Interviewer: The target is a DOG1 domain-containing protein from Gossypium, possibly just one domain of it: MMREKEQKSIKEGQRQVGAKLQAINYECGQLRRETNRIIQQTATTQIRLALMFNILKAREEGDFAKAHQLTALLREVVAMDELIAQI

The starting minibinder is: MSEEEEVEEKIEKLREKLEEVEEEEVRDVANSIIDVLEIYEKAGQISPEKLEEVLDKLREIIDNYLEKGKSPEEALEELLKITKEYIIGQ

Folding the sequences together gives this model.
């Protein structure tokens, strides 16, 4: 028969482990959300750069219709950045 | 073949198909989306099922552009829609 003091010690250790697991799970959730935001910012940054480069290239080549169309798309990506900032 | 290897093969084939795209803006934007999807995969932020769905949609957009004579503007609008729905909406 296990002593009552040993049973109480085991249960306390189990509670402490449970609390640590909950804290770790909470921290992992926060890291996941922050990582997702960084990836979203990376996406809009890379797409903005691709559009900006091609706008400049189109203007250099005299293709102002393409530059105008790409500028309109760039505005859509800027709107996505505002959405990310509000999430 | 594992799910990870299947996804990697789809990504590789899609990047190879993008080499056929002459319009730099379409190629650059599509490759940027793929780069971000790979980051999501490695970060464990997207399920293999959802990733395959997005890759299939990207492939369809590029196929339609190359095969059905869609304008670069139409392809870019569809690519930005994918970004909004699957990357920003995450």
């Amino acid at each position: 028969m296990m002593r009552e003091k040993e049973q109480k010690s085991i249960k306390e250790g189990q509670r402490q482990v449970g609390a640590k697991l909950q804290a770790i799970n909470y921290e992992c959730g926060q890291l996941r959300r922050e990582t997702n935001r960084i990836i979203q910012q990376t996406a809009t940054t890379q797409i903005r750069l691709a559009l900006m480069f091609n706008i400049l290239k189109a203007r250099e080549e005299g293709d102002f219709a393409k530059a105008h169309q790409l500028t309109a798309l760039l505005r859509e990506v800027v709107a996505m950045d505002e959405l990310i900032a509000q999430i | 073949m594992s799910e990870e290897e299947e996804v990697e093969e789809k990504i590789e084939k899609l990047r190879e198909k993008l080499e056929e795209v002459e319009e730099e803006e379409v190629r650059d934007v599509a490759n940027s989306i793929i780069d971000v999807l790979e980051i999501y995969e490695k970060a464990g932020q997207i399920s293999p099922e959802k990733l395959e769905e997005v890759l299939d949609k990207l492939r369809e957009i590029i196929d339609n552009y190359l095969e059905k004579g869609k304008s670069p503007e139409e392809a870019l609008e569809e690519l930005l829609k994918i970004t909004k729905e699957y990357i920003i909406g995450q």

Designer: Everything said here about structures and binding comes from computed predictions, not measurements.

Interviewer: What does E25D do, in the binder's second helix?

Designer: It is predicted to be very harmful. Glu25 lies against the target's Asn54, Lys66 and Leu70 and forms a salt bridge with that lysine. Aspartate keeps the charge but is a carbon shorter, and the complex can no longer be modelled with confidence. Reach probably matters here, so we keep the starting design as the reference.

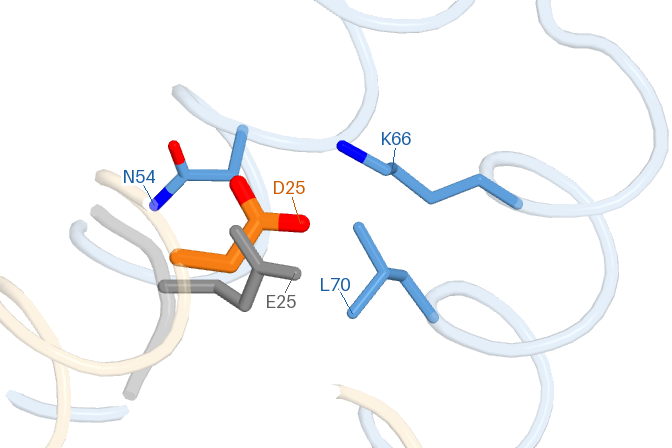
E25D beside the target's Asn54, Lys66 and Leu70, with the old side chain gray, the new one orange and target residues blue. In every panel, a dashed line is a polar contact in that particular model; only those that persist from model to model count as bonds in the text.

Interviewer: And L76A, in the fourth helix?

Designer: The calculation strongly disfavors it. The binder's Leu76 rests on the target's Leu73, and the alanine design has no reliable placement. A lone methyl group presumably leaves a gap in that hydrophobic contact.

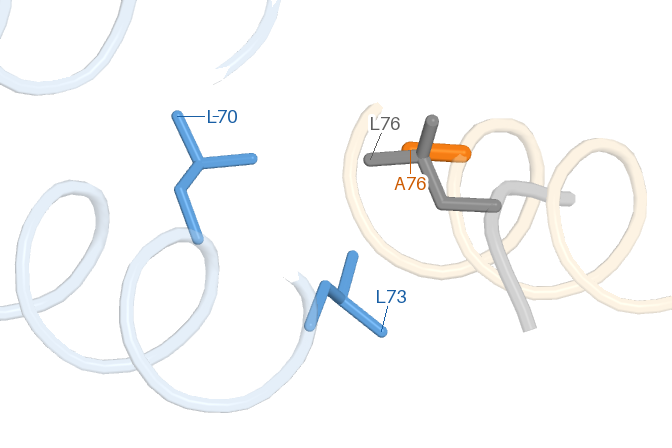
L76A with the target's Leu70 and Leu73.

Interviewer: How does E23K fare, in the loop before the second helix?

Designer: It is predicted to be deleterious. Glu23 pairs with the target's Lys66, and a lysine gives up that salt bridge. With the binding mode now uncertain, though, I can't pin the result on charge.

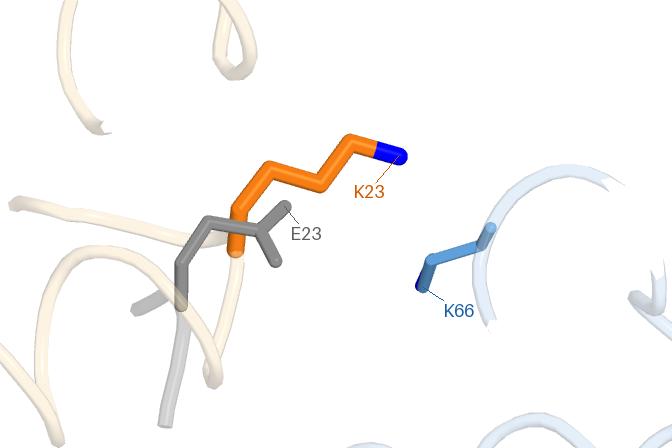
E23K near the target's Lys66.

Interviewer: What about Y40L, in the second helix?

Designer: That is predicted to be harmless, though no improvement. Tyr40 hydrogen-bonds to the target's Asn36 and touches its Ile39. Leucine loses the hydrogen bond but keeps the nonpolar contact, which seems enough in this design. The reference retains tyrosine.

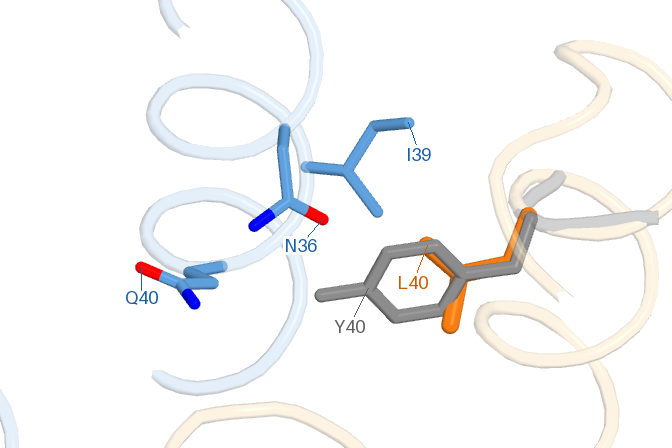
Y40L with the target's Asn36, Ile39 and Gln40.

Interviewer: What happens with Q45F, in the loop after that helix?

Designer: It is heavily disfavored by the calculation. Gln45 only grazes the target's Arg32, Thr35, Asn36 and Ile39, yet phenylalanine leaves no trustworthy model of the complex. A rigid, bulky ring may fit this largely polar patch poorly.

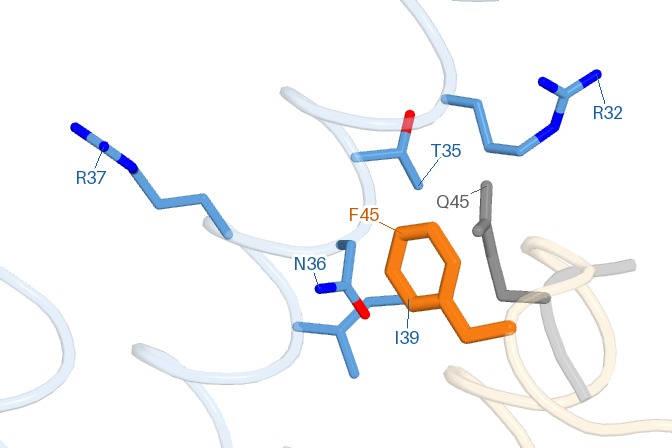
Q45F, overlaid on the reference's pose, with the target's Arg32, Thr35, Asn36, Arg37 and Ile39.

Interviewer: And A43S, near the end of the second helix?

Designer: It is predicted to be highly deleterious. The binder's Ala43 just brushes the target's Thr35 and Ile39, and with serine the docking becomes uncertain. Such light contacts don't explain so large an effect, although serine's weaker preference for helices could contribute.

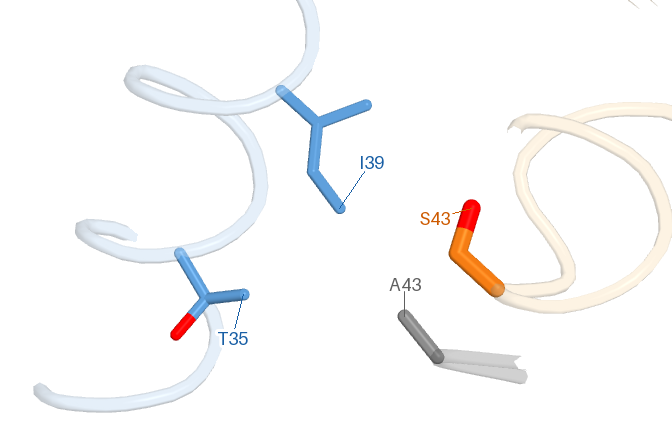
A43S next to the target's Thr35 and Ile39.

Interviewer: What does I88A do, toward the binder's C-terminus?

Designer: The calculation disfavors it. Ile88 nestles against the target's Met80 and Ile84 and makes a backbone hydrogen bond to its Gln40. The alanine design finds no dependable position. Since alanine could still make a backbone bond, the missing hydrophobic bulk is the likelier cause.

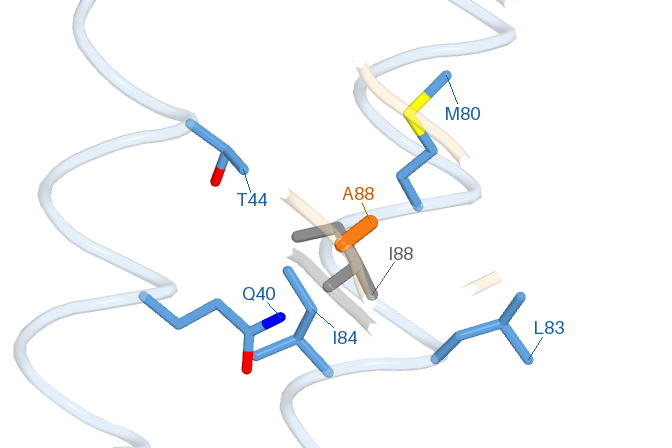
I88A among the target's Gln40, Thr44, Met80, Leu83 and Ile84.

Interviewer: Back in the earlier loop, what about E23I?

Designer: That is predicted to be severely harmful. Isoleucine cannot replace the salt bridge from Glu23 to the target's Lys66, and no convincing complex emerges. A branched, nonpolar side chain may also suit this loop poorly.

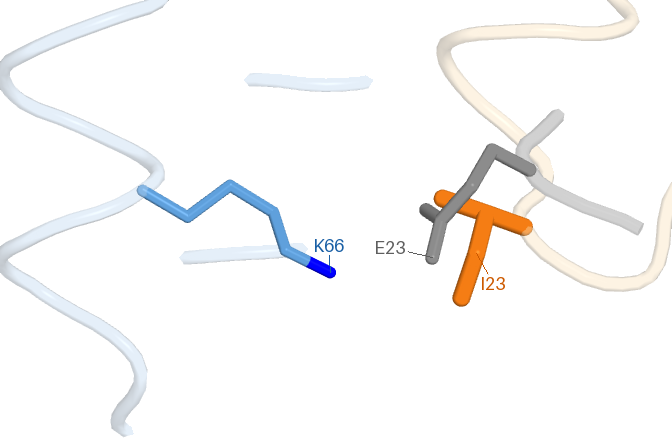
E23I near the target's Lys66.

Interviewer: How does E77R turn out, in the fourth helix?

Designer: It is predicted to be highly beneficial. Glu77 leans on the target's Leu73 but sits close to its Glu76, negative against negative. Arginine keeps the leucine contact and forms a salt bridge with Glu76, so trading repulsion for attraction probably explains the gain. Nearby, the binder's Ile87 settles against the target's Gln40, while the binder's Leu80 loses touch with the target's Met80. This design becomes the reference.

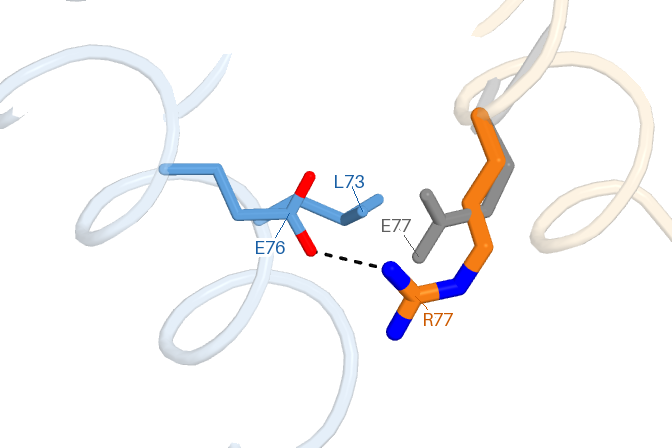
E77R with the target's Leu73 and Glu76.

Interviewer: With Arg77 in place, what does I87L do, further along that helix?

Designer: It is predicted to be helpful. Ile87 contacts the target's Gln40 and has a backbone hydrogen bond to it, whereas leucine lies against the target's Ala43 instead. Leucine branches farther from the backbone, which may suit that small nonpolar surface. Elsewhere, the binder's Ser32 gains contact with the target's Gln46, and the binder's Gln45 with the target's Ile39, while Tyr40 loses its hydrogen bond to the target's Asn36. The benefit may therefore be spread out. The reference now carries both Arg77 and Leu87.

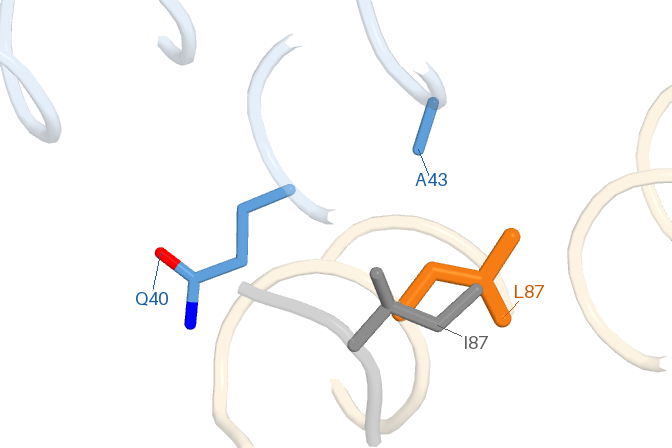
I87L with the target's Gln40 and Ala43.

Interviewer: What does Y40L do on this reference?

Designer: Here it is predicted to be very deleterious, despite being neutral earlier. Leucine still touches the target's Ile39, as tyrosine does, but the binder's Gln45 comes away from the target's Thr35 and Ile39. The ring may help position that loop in this arrangement. A substitution tolerated in one design need not be tolerated in another.

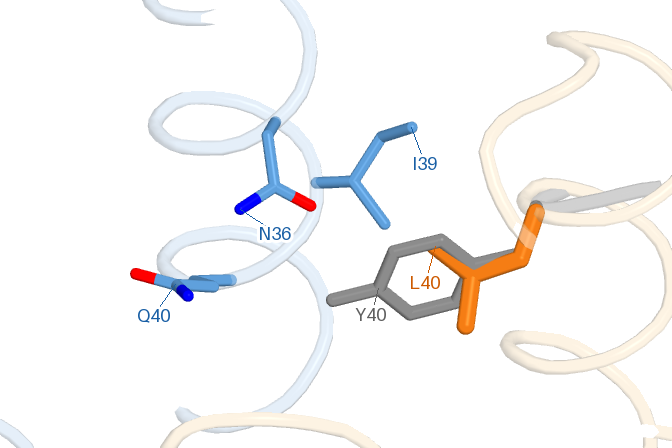
Y40L in the updated reference, with the target's Asn36, Ile39 and Gln40.

Interviewer: And Q45R, in that loop?

Designer: The calculation strongly disfavors it. Gln45 sits against the target's Thr35 and Ile39, while the longer arginine goes to the target's Gln40. The binder's Tyr40 picks up the target's Ala43, but the binder's Ser32, Ile39 and Leu87 lose their respective contacts with the target's Gln46, Ile39 and Ala43. Arginine appears to shift the fit well beyond the loop.

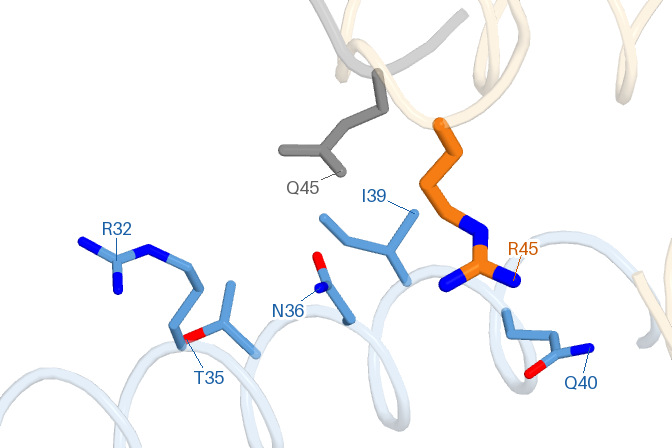
Q45R with the target's Arg32, Thr35, Asn36, Ile39 and Gln40.

Interviewer: What about E73I, early in the fourth helix?

Designer: It is predicted to be neutral. The binder's Glu73 only skims the target's Gln69, whereas isoleucine fits against both Gln69 and Leu70. However, the binder's Ser32 and Gln45 lose their contacts with the target's Gln46 and Ile39. The gains and losses may cancel, and glutamate stays.

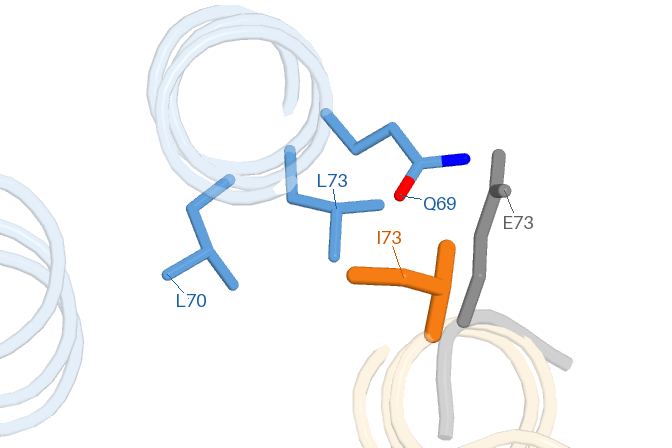
E73I with the target's Gln69, Leu70 and Leu73.

Interviewer: How does E23R fare in the loop before the second helix?

Designer: It is predicted to be harmless, with no gain either. The salt bridge from Glu23 to the target's Lys66 gives way to neighboring positive charges, so the contacts don't explain the tolerance. This reference may depend less on that bridge than the starting design does, but arginine could also simply behave differently from lysine and isoleucine. We keep Glu23.

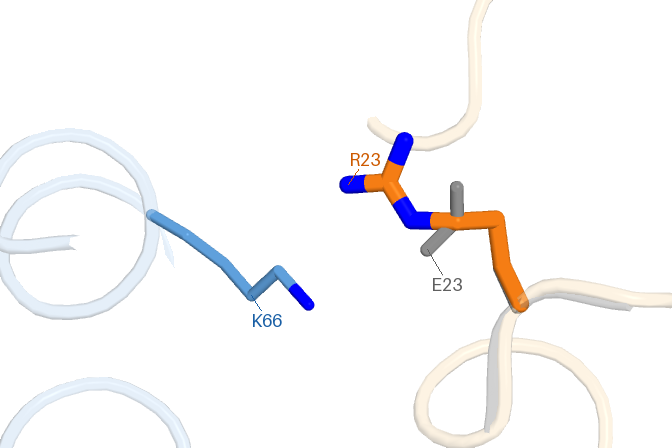
E23R near the target's Lys66.

Interviewer: And Q45L, in the loop after the second helix?

Designer: It is predicted to be very harmful. Leucine keeps glutamine's contact with the target's Ile39 but exchanges the target's Thr35 for Asn36. The binder's Ser32 and Ile33 now meet the target's Ile47, while the binder's Ser32, Ile39 and Leu87 lose the same contacts as with arginine. Taken with the phenylalanine and arginine results, this suggests that glutamine's size and uncharged polar tip suit the site.

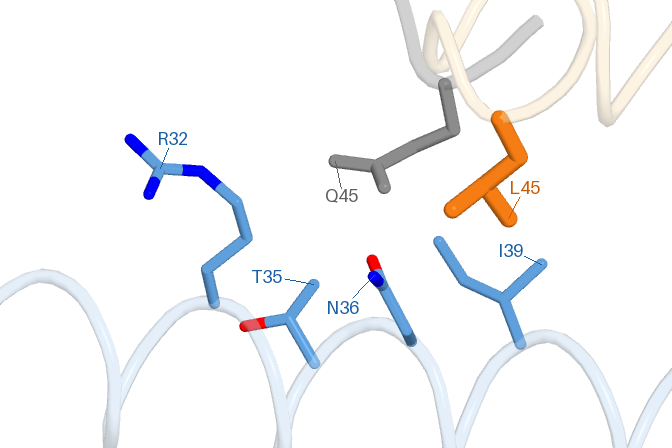
Q45L with the target's Arg32, Thr35, Asn36 and Ile39.

Interviewer: What does L80E do, midway along the fourth helix?

Designer: It is sharply disfavored by the calculation. The binder's Leu80 covers the target's Leu73 and Val77, and the glutamate design cannot be placed with any assurance. It would probably bury a charge on a hydrophobic surface, near the target's acidic Glu76.

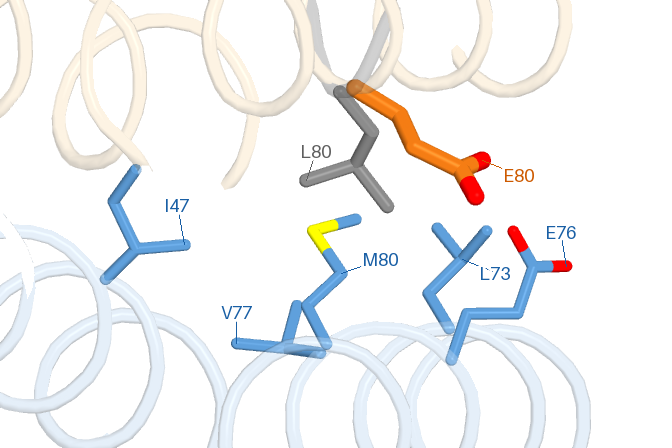
L80E, overlaid on the reference's pose, with the target's Ile47, Leu73, Glu76, Val77 and Met80.

Interviewer: Which design comes out best overall?

Designer: The one carrying E77R and I87L, which has a confidently modelled interface and is strongly favored over the start. Its sequence is: MSEEEEVEEKIEKLREKLEEVEEEEVRDVANSIIDVLEIYEKAGQISPEKLEEVLDKLREIIDNYLEKGKSPEEALRELLKITKEYLIGQ

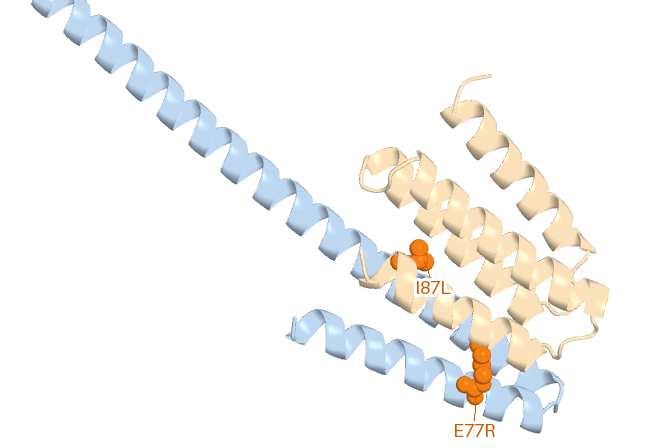
The final complex, with the target pale blue, the binder pale orange and side chains that differ from the start as orange spheres.

Interviewer: So what does this target want from a binder?

Designer: The predictions favor sizable hydrophobic side chains along the binder's fourth helix. Leu76 and Leu80 cover the target's Leu73, Leu87 meets its Ala43, and Ile88 lies on its Met80 and Ile84. Beside them, arginine at binder position 77 complements the target's Glu76.

In and around the second helix, they favor the full length of Glu25 facing the target's Lys66, with Tyr40, Ala43 and Gln45 retained near the target's Ile39. In the best design, binder position 73 tolerates isoleucine and position 23 tolerates arginine, neither with any gain.

They argue against shortening binder residues 25, 76 or 88, putting an acid at 77 or 80, introducing serine at 43, or replacing Gln45 with something greasy or positively charged.